Researcher: How does a small helical binder grip a surface that mixes exposed aromatic rings with charges of both signs? The target is a tyrosine-type recombinase/integrase from Burkholderiales.

Target sequence: MYITDAVYNAVYACASAPLQDAMDLAYLTGQRPADALRMTEHDIIDGHLMLTQEKTKQPLRIVITGRLAELVKRIEARKATHNDVTGALLVNSHGKRLTAPALRSQFDSAREAAALATPALAADIRAFWFYDLRAKAADDISDERGEQAASELLGHDSVKTTQRHYLRRGKIVHPTK

Starting minibinder: MTDEEALEALREFYRKAQESFARNVASGDLEGDDLAEMLLDTGAAFSGLVAELAREIGPERMAEVLRRFFEEVR

A model of the two together, with the target as the first chain:
């Protein structure tokens, strides 16, 4: 259910560069795979990644700092090695827009390679679905910054939606003392 | 590896998959093409697990383990 850092890193280590970019973008932004695949260079305005979630029409402005800033720089560097003029952030090995079928294929290959390379984690690796990165982001931010921050990143209009469907490790609560 | 260990691996995969689908479908957040993609992804992961177990215990034992597993999930 919750994807640990060990499982994430095991799959990431076996991932192609296009898949690594996709995994990082989906995790760091907390967005659905379809929304991540639609992100473009034109959505980067004044240090923010501007998006409107396709399913919910929820507008978000994600500050491009820390690891997300490093990712954007890495993506731009890799895209600069191609003659393709696509504006998409996520591109395949030829510099063309990464499609959902290609993402699925590359993720399956990385997951299988990771399960073989790390037998102790294989059961958890095989239960790692790309869509689960959104829940991992919510859990990790909720632990770090609270459930409201997780809800805001996911674009939910209520913390209860985030709690009900995305926070899979349960709420961290502190004792009276 | 014993037959019980292989069967438990299949049970664990099934439980994790059921939990993930139940939450994602119930949220309404996973629908249409996203649901189809997750189902295809799950099928691929299951096939990989079966292939690994079959390499460990051989085809005859694996066939019996699979028969027992599918009896349980009917």
């Amino acid at each position: 259910m919750y994807i640990t850092d060990a499982v994430y890193n095991a799959v990431y280590a076996c991932a192609s560069a296009p898949l690594q970019d996709a995994m990082d973008l989906a995790y760091l932004t907390g967005q659905r795979p379809a929304d991540a695949l639609r992100m473009t260079e034109h959505d980067i305005i004044d240090g923010h990644l501007m998006l409107t979630q396709e399913k919910t029409k929820q507008p978000l402005r994600i500050v491009i700092t820390g690891r997300l800033a490093e990712l954007v720089k890495r993506i731009e560097a890799r895209k600069a090695t191609h003659n393709d003029v696509t504006g998409a952030l996520l591109v395949n090995s030829h510099g063309k827009r990464l499609t959902a079928p290609a993402l699925r294929s590359q993720f399956d290959s990385a997951r299988e390679a990771a399960a073989l390379a790390t037998p102790a984690l294989a059961a958890d690796i095989r239960a790692f679905w790309f869509y689960d990165l959104r829940a991992k982001a919510a859990d990790d931010i909720s632990d770090e910054r609270g459930e409201q921050a997780a809800s805001e990143l996911l674009g939910h209009d209520s913390v209860k939606t985030t709690q009900r469907h995305y926070l899979r490790r349960g709420k961290i609560v502190h004792p009276t003392k | 590896m014993t037959d019980e260990e292989a069967l438990e691996a299949l049970r664990e995969f099934y439980r994790k998959a059921q939990e993930s689908f139940a939450r994602n479908v119930a949220s309404g957040d996973l629908e249409g093409d996203d649901l189809a993609e997750m189902l295809l992804d799950t099928g691929a992961a299951f096939s990989g697990l079966v292939a690994e177990l079959a390499r460990e215990i051989g085809p005859e034992r694996m066939a019996e383990v699979l028969r027992r597993f599918f009896e349980e999930v009917r």

Modeller: It has to cover the rings while giving any buried charge a partner. Every structure and every verdict on binding here is computed, not measured.

Researcher: The first step is p.Val25Leu/p.Glu31Val/p.Ala44Ser.

Modeller: It ranks better and becomes the parent sequence. Helix 1 position 25 still has no lasting contact, loop position 31 stays against target Lys55, and helix 2 position 44 stays against target Asp108. Binder Asp29 gains a hydrogen bond to target His156, but no single substitution can be credited.

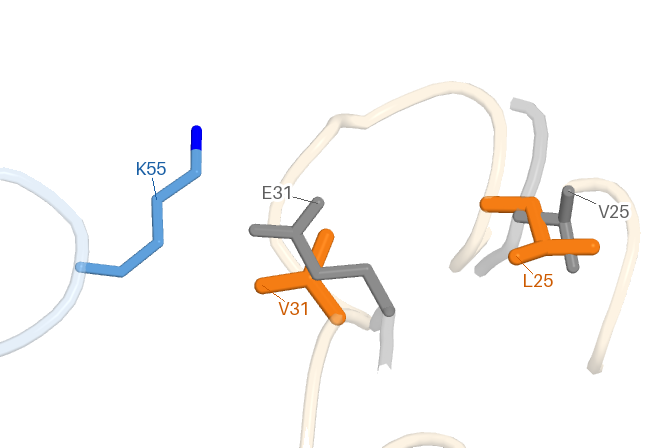
The substitutions p.Glu31Val/p.Val25Leu near target Lys55, with old side chains gray, new ones orange and target residues blue. Dashes in these pictures mark polar contacts in a single prediction; the text goes by what most predictions agree on, which may be fewer bonds.

Researcher: What about p.Ala17Ser/p.Ser44Lys/p.Gly48Ala?

Modeller: Computed binding goes down sharply, and the binder cannot be placed reliably. In the parent sequence, helix 1 Ala17 touches target Trp129 and helix 2 Gly48 grazes target Glu112 and Arg126. A long lysine at 44 may crowd the interface.

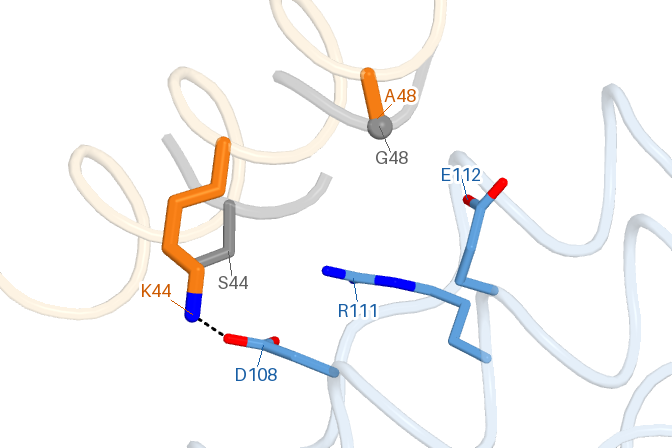
The substitutions p.Ser44Lys/p.Gly48Ala beside target Asp108, Arg111 and Glu112.

Researcher: And p.Ala17Val/p.Asp29Glu/p.Ala45Gln?

Modeller: This ranks far worse, with no dependable placement. The binder's loop Asp29 forms salt bridges with target Arg32 and Arg134 and hydrogen bonds with His156 and Tyr166. Glutamate's extra carbon could misalign that network, though the other substitutions add bulk too.

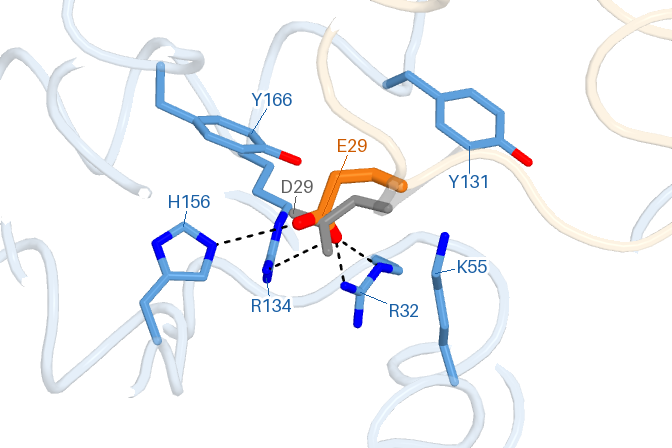
The substitution p.Asp29Glu among target Arg32, Arg134, His156 and Tyr166.

Researcher: Next is p.Ala17Ile/p.Val31Thr.

Modeller: It comes out behind in the prediction. The binder docks differently: Ile17 only brushes target Ser109, and Thr31 loses target Lys55. Branched isoleucine may not fit where alanine met Trp129.

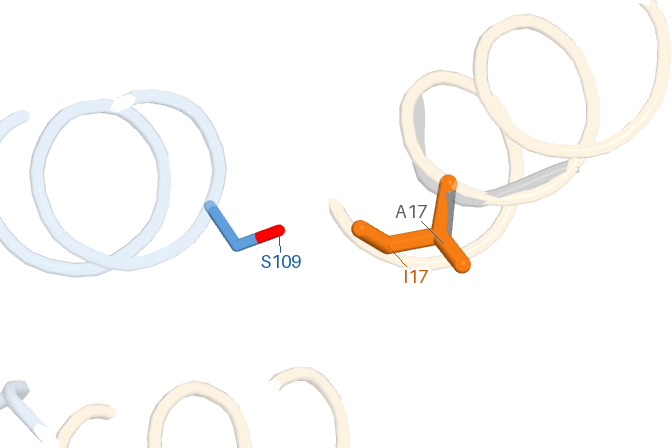
The substitution p.Ala17Ile near target Ser109, with the old binder laid onto the new pose.

Researcher: How does p.Leu40Ala/p.Leu49Gly fare?

Modeller: It is predicted to destabilize the complex greatly, leaving the orientation uncertain. These helix 2 leucines rest against target Arg104 and Arg126, respectively. Trimming them removes nonpolar surface, and glycine may weaken the helix.

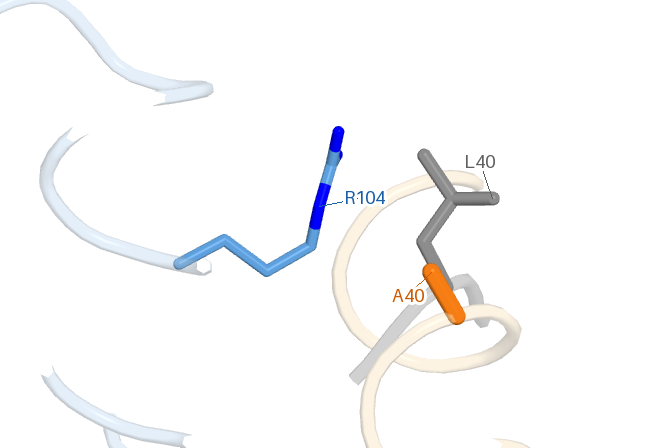
The substitution p.Leu40Ala beside target Arg104.

Researcher: Then p.Arg23Leu/p.Glu37Ala/p.Asp41Val?

Modeller: The modelled interface deteriorates severely, with no trustworthy arrangement. On helix 2, Glu37 and Asp41 pair with target Arg104 and Arg111, while helix 1 Arg23 hydrogen-bonds to the target backbone. Nonpolar side chains cannot replace those bonds.

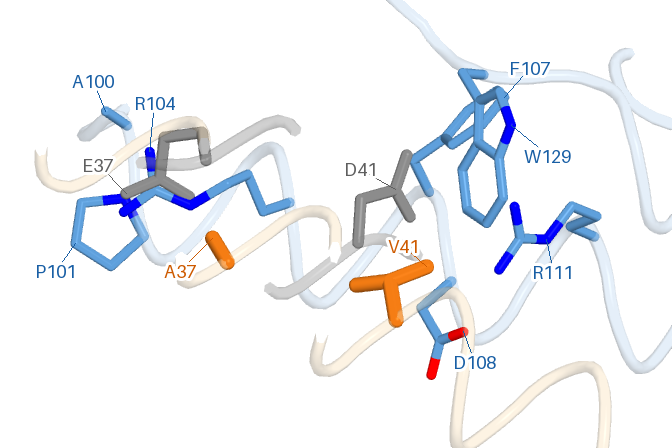
The substitutions p.Asp41Val/p.Glu37Ala near target Arg104, Arg111 and Trp129.

Researcher: What does p.Ser27Thr/p.Leu30Ile/p.Glu37Ile do?

Modeller: It ranks worse, and its placement is doubtful. Binder Ser27, ending helix 1, touches target His165, and loop Leu30 touches target Tyr131. Branching might disturb either fit, and Ile37 cannot pair with Arg104.

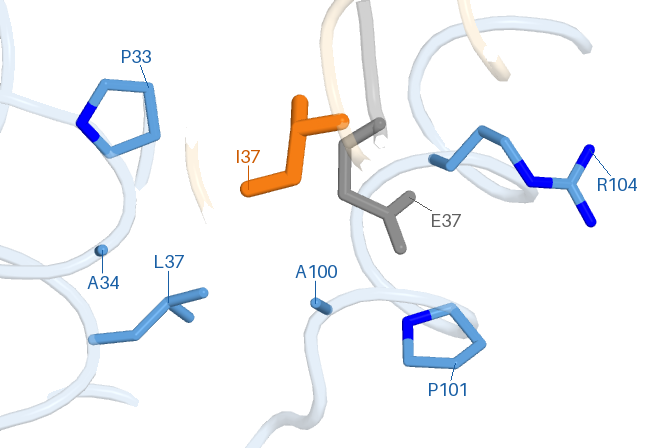
The substitution p.Glu37Ile near target Ala100, Pro101 and Arg104.

Researcher: In helix 1, p.Glu12Pro/p.Glu19Asn/p.Asn24Asp?

Modeller: Computed binding drops steeply, and no clear docking emerges. Both glutamates are peripheral, whereas Asn24 lies against target Tyr131 and hydrogen-bonds to Arg168. Proline could break the helix, and target Asp132 could repel an aspartate.

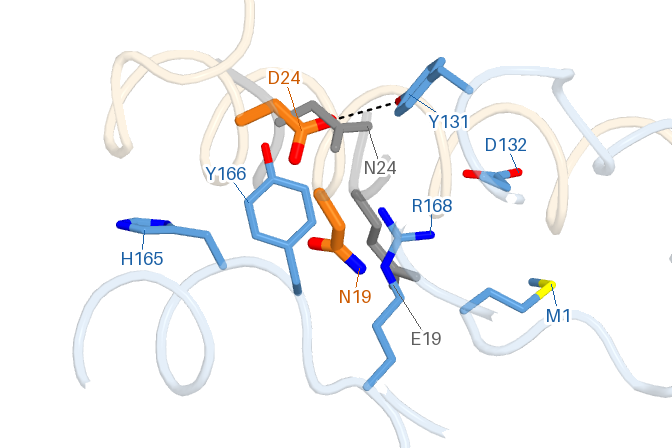
The substitutions p.Asn24Asp/p.Glu19Asn near target Met1, Tyr131, Asp132 and Arg168.

Researcher: And p.Phe13Tyr/p.Asn24Ala/p.Glu37Gln?

Modeller: That comes out behind in the prediction, without a settled position. Helix 1 Phe13, which touches target Trp129, acquires a hydroxyl. Ala24 cannot make asparagine's hydrogen bond, and Gln37 lacks the charge that complements target Arg104.

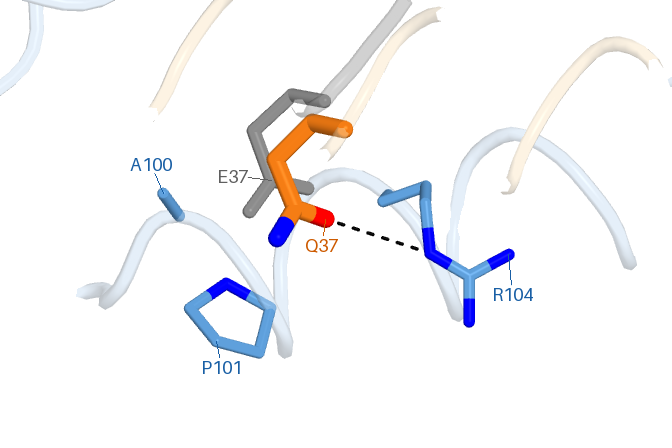
The substitution p.Glu37Gln beside target Ala100, Pro101 and Arg104.

Researcher: The next step is p.Phe13Val/p.Lys16Arg/p.Ser44Arg.

Modeller: It ranks much worse, and the new contacts are uncertain. Helix 1 Lys16 forms a salt bridge with target Asp124, which arginine could in principle keep. Bulk at 44 is again a suspect, though not isolated.

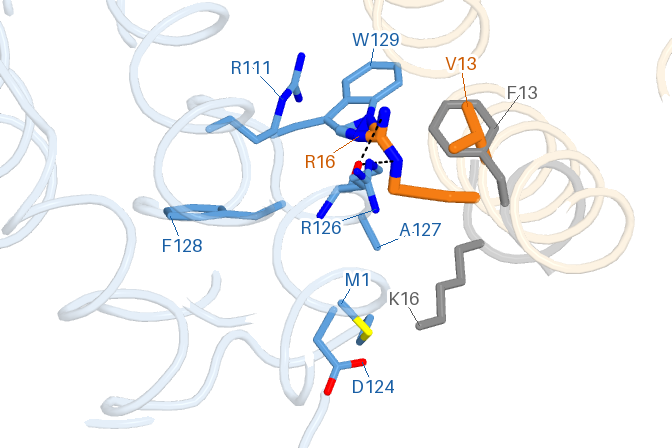
The substitutions p.Lys16Arg/p.Phe13Val near target Asp124, Ala127 and Trp129.

Researcher: What about p.Phe13Tyr/p.Glu37Val?

Modeller: The modelled interface deteriorates. Binder Tyr13 meets target Arg126 instead of Trp129, and Val37 loses the Arg104 salt bridge. Binder Ala17 also leaves Trp129 and Thr42 loses its hydrogen bond there, suggesting a wider shift.

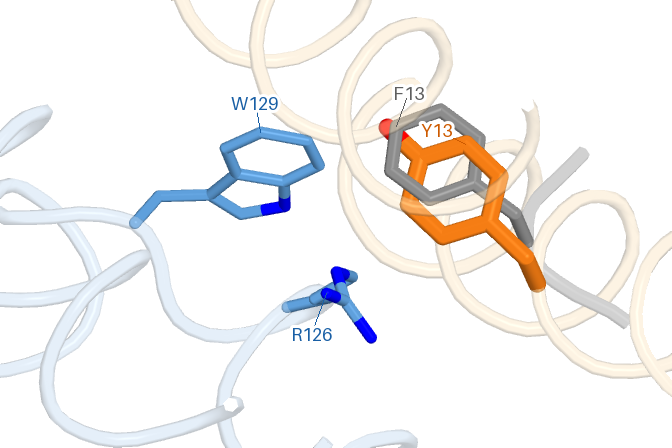
The substitution p.Phe13Tyr beside target Arg126 and Trp129.

Researcher: And p.Asn24Leu/p.Met38Phe/p.Ala45Glu?

Modeller: Computed binding falls a long way, with no credible docking. Helix 2 Met38 lies on target Trp129, where a rigid ring may not fit. Leu24 forfeits side-chain hydrogen bonding, and Glu45 adds charge near target Asp108.

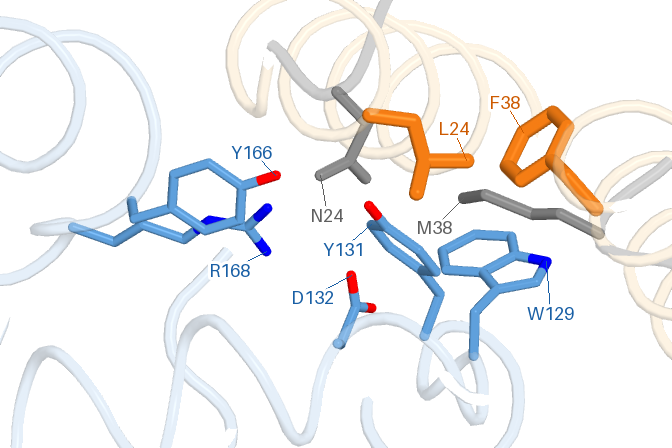
The substitutions p.Asn24Leu/p.Met38Phe near target Trp129, Tyr131 and Arg168, with the variant laid onto the earlier design's pose.

Researcher: In the loop, p.Asp29Asn/p.Leu30Tyr?

Modeller: This is predicted to destabilize the complex strongly, and its geometry is unresolved. Asparagine keeps aspartate's shape without the charge that suits target Arg32 and Arg134. Tyrosine may also crowd target Tyr131.

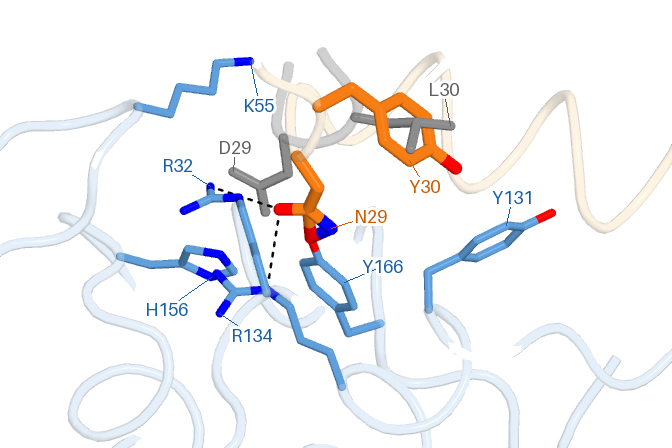
The substitutions p.Asp29Asn/p.Leu30Tyr among target Arg32, Tyr131 and Arg134.

Researcher: How about p.Ala26Glu/p.Ser27Phe/p.Leu40Arg?

Modeller: It ranks worse, despite new contacts. On helix 1, Glu26 pairs with target Arg168, and Phe27 reaches beyond His165 to Arg134, Leu154 and His156. However, Arg40 puts positive charge beside target Arg104, and binder Asp29 loses backbone hydrogen bonds, which may outweigh the gains.

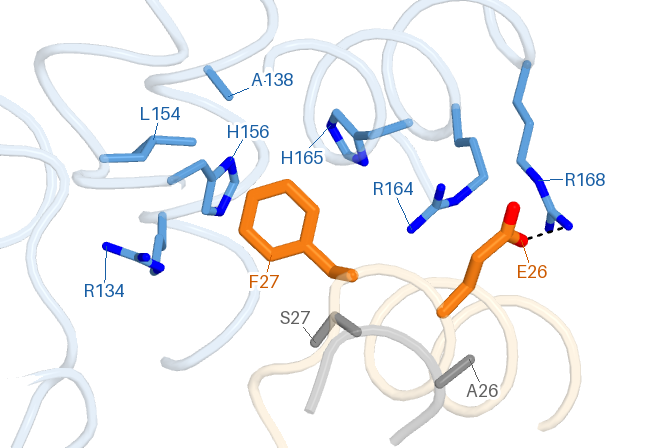
The substitutions p.Ser27Phe/p.Ala26Glu near target Arg134, Leu154, His165 and Arg168.

Researcher: Then p.Met38Lys/p.Asp41Glu?

Modeller: Computed binding goes down. Binder Lys38 trades contact with target Trp129 for a salt bridge to Asp132, while Glu41 keeps the Arg111 bridge and reaches Phe130. The contacts give no clear explanation, though leaving the tryptophan may cost something.

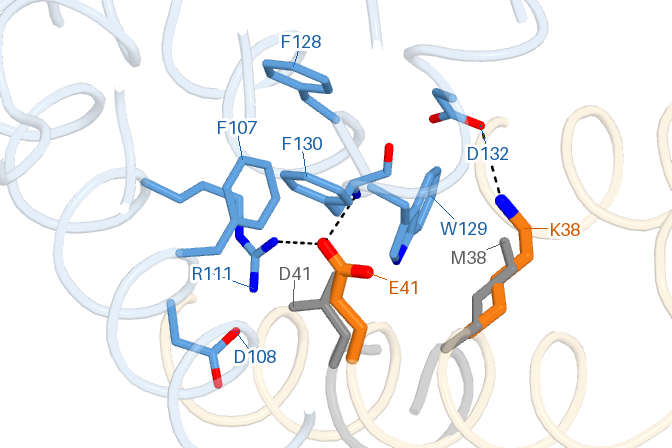
The substitutions p.Asp41Glu/p.Met38Lys near target Arg111, Trp129, Phe130 and Asp132.

Researcher: What does p.Asn24His/p.Ala36Asp/p.Asp41Ser do?

Modeller: The modelled interface improves greatly, making this the parent sequence. Binder His24 stays against target Tyr131 and hydrogen-bonds to Asp132 instead of Arg168. Ser41 gives up a salt bridge but hydrogen-bonds to both target Asp108 and Arg111, plausibly because a hydroxyl can donate and accept. Helix 2 position 36 still makes no lasting contact, and the credit cannot be divided.

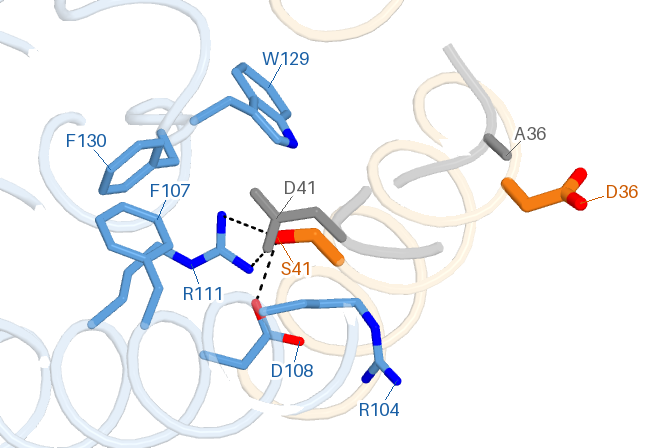
The substitutions p.Asp41Ser/p.Ala36Asp near target Arg104, Asp108 and Arg111.

Researcher: In helix 2, p.Thr42Asp/p.Leu49Tyr?

Modeller: It comes out far behind in the prediction. Binder Asp42 still touches target Trp129 but loses threonine's hydrogen bond, and burying charge against that ring is probably costly. Tyr49 contacts target Arg126 more fully than leucine does.

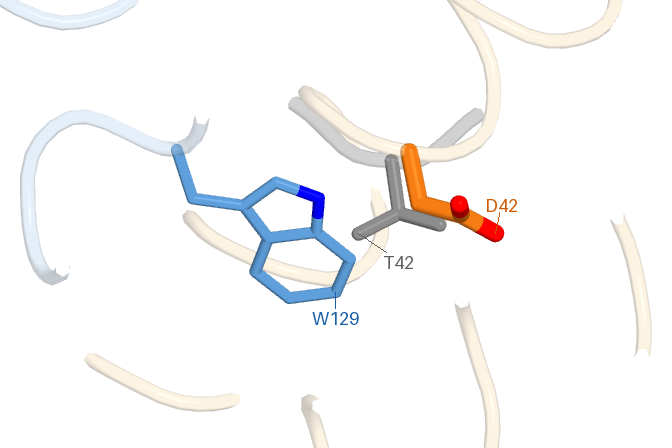
The substitution p.Thr42Asp beside target Trp129.

Researcher: And p.Phe13Asn/p.Met38Ser?

Modeller: This ranks better and is carried forward. Position 13 only grazes target Arg126, before and after. Ser38 keeps contact with target Trp129 but releases Tyr131, while binder Phe21 and His24 now reach Trp129 and Ala17 leaves it. Smaller side chains may let the helices resettle around the ring.

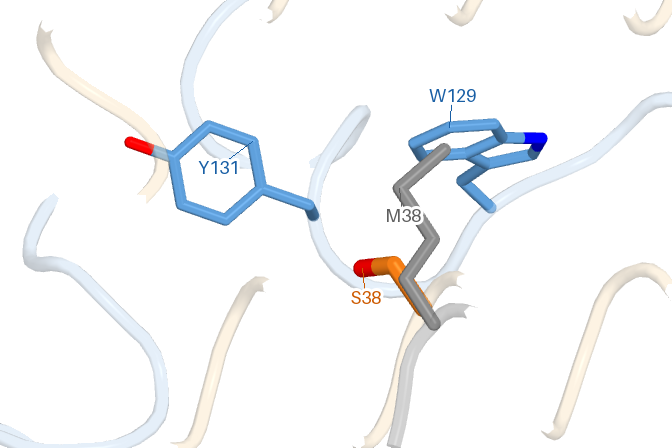
The substitution p.Met38Ser beside target Trp129 and Tyr131.

Researcher: Which design is best overall?

Modeller: That last one. It ranks far better than the start, with a confidently predicted interface, and carries p.Phe13Asn/p.Asn24His/p.Val25Leu/p.Glu31Val/p.Ala36Asp/p.Met38Ser/p.Asp41Ser/p.Ala44Ser.

Final sequence: MTDEEALEALRENYRKAQESFARHLASGDLVGDDLDESLLSTGSAFSGLVAELAREIGPERMAEVLRRFFEEVR

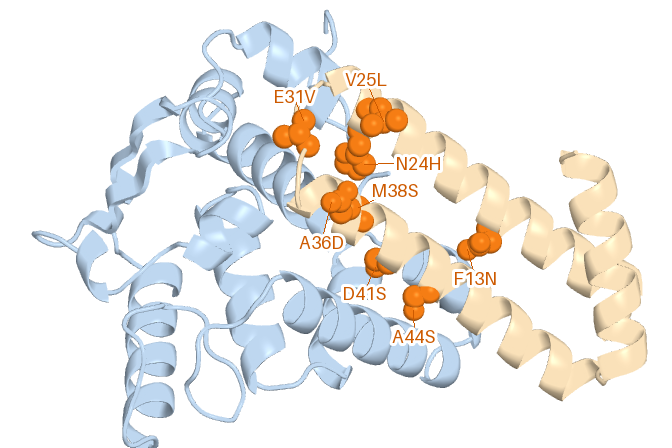
The final complex, with the target pale blue, the binder pale orange and side chains that differ from the start as orange spheres.

Researcher: So what does this target want from a binder?

Modeller: The predictions favor surrounding target Trp129 and Tyr131 with binder Phe21, His24 and Leu30, alongside small, uncharged Ser20, Ser38 and Thr42. They favor complementary charges too: binder Asp29 against target Arg32 and Arg134, Glu37 against Arg104, and Lys16 against Asp124. Serines at 41 and 44 suit target Asp108, with Ser41 also reaching Arg111, while leucines at 40 and 49 cover target arginines.

Because the substitutions come in groups, the cautions are inferences. The predictions argue against altering binder Asp29, neutralizing Glu37, enlarging Ala17, placing long basic side chains at 44, charging position 42, or introducing proline or glycine into the helices.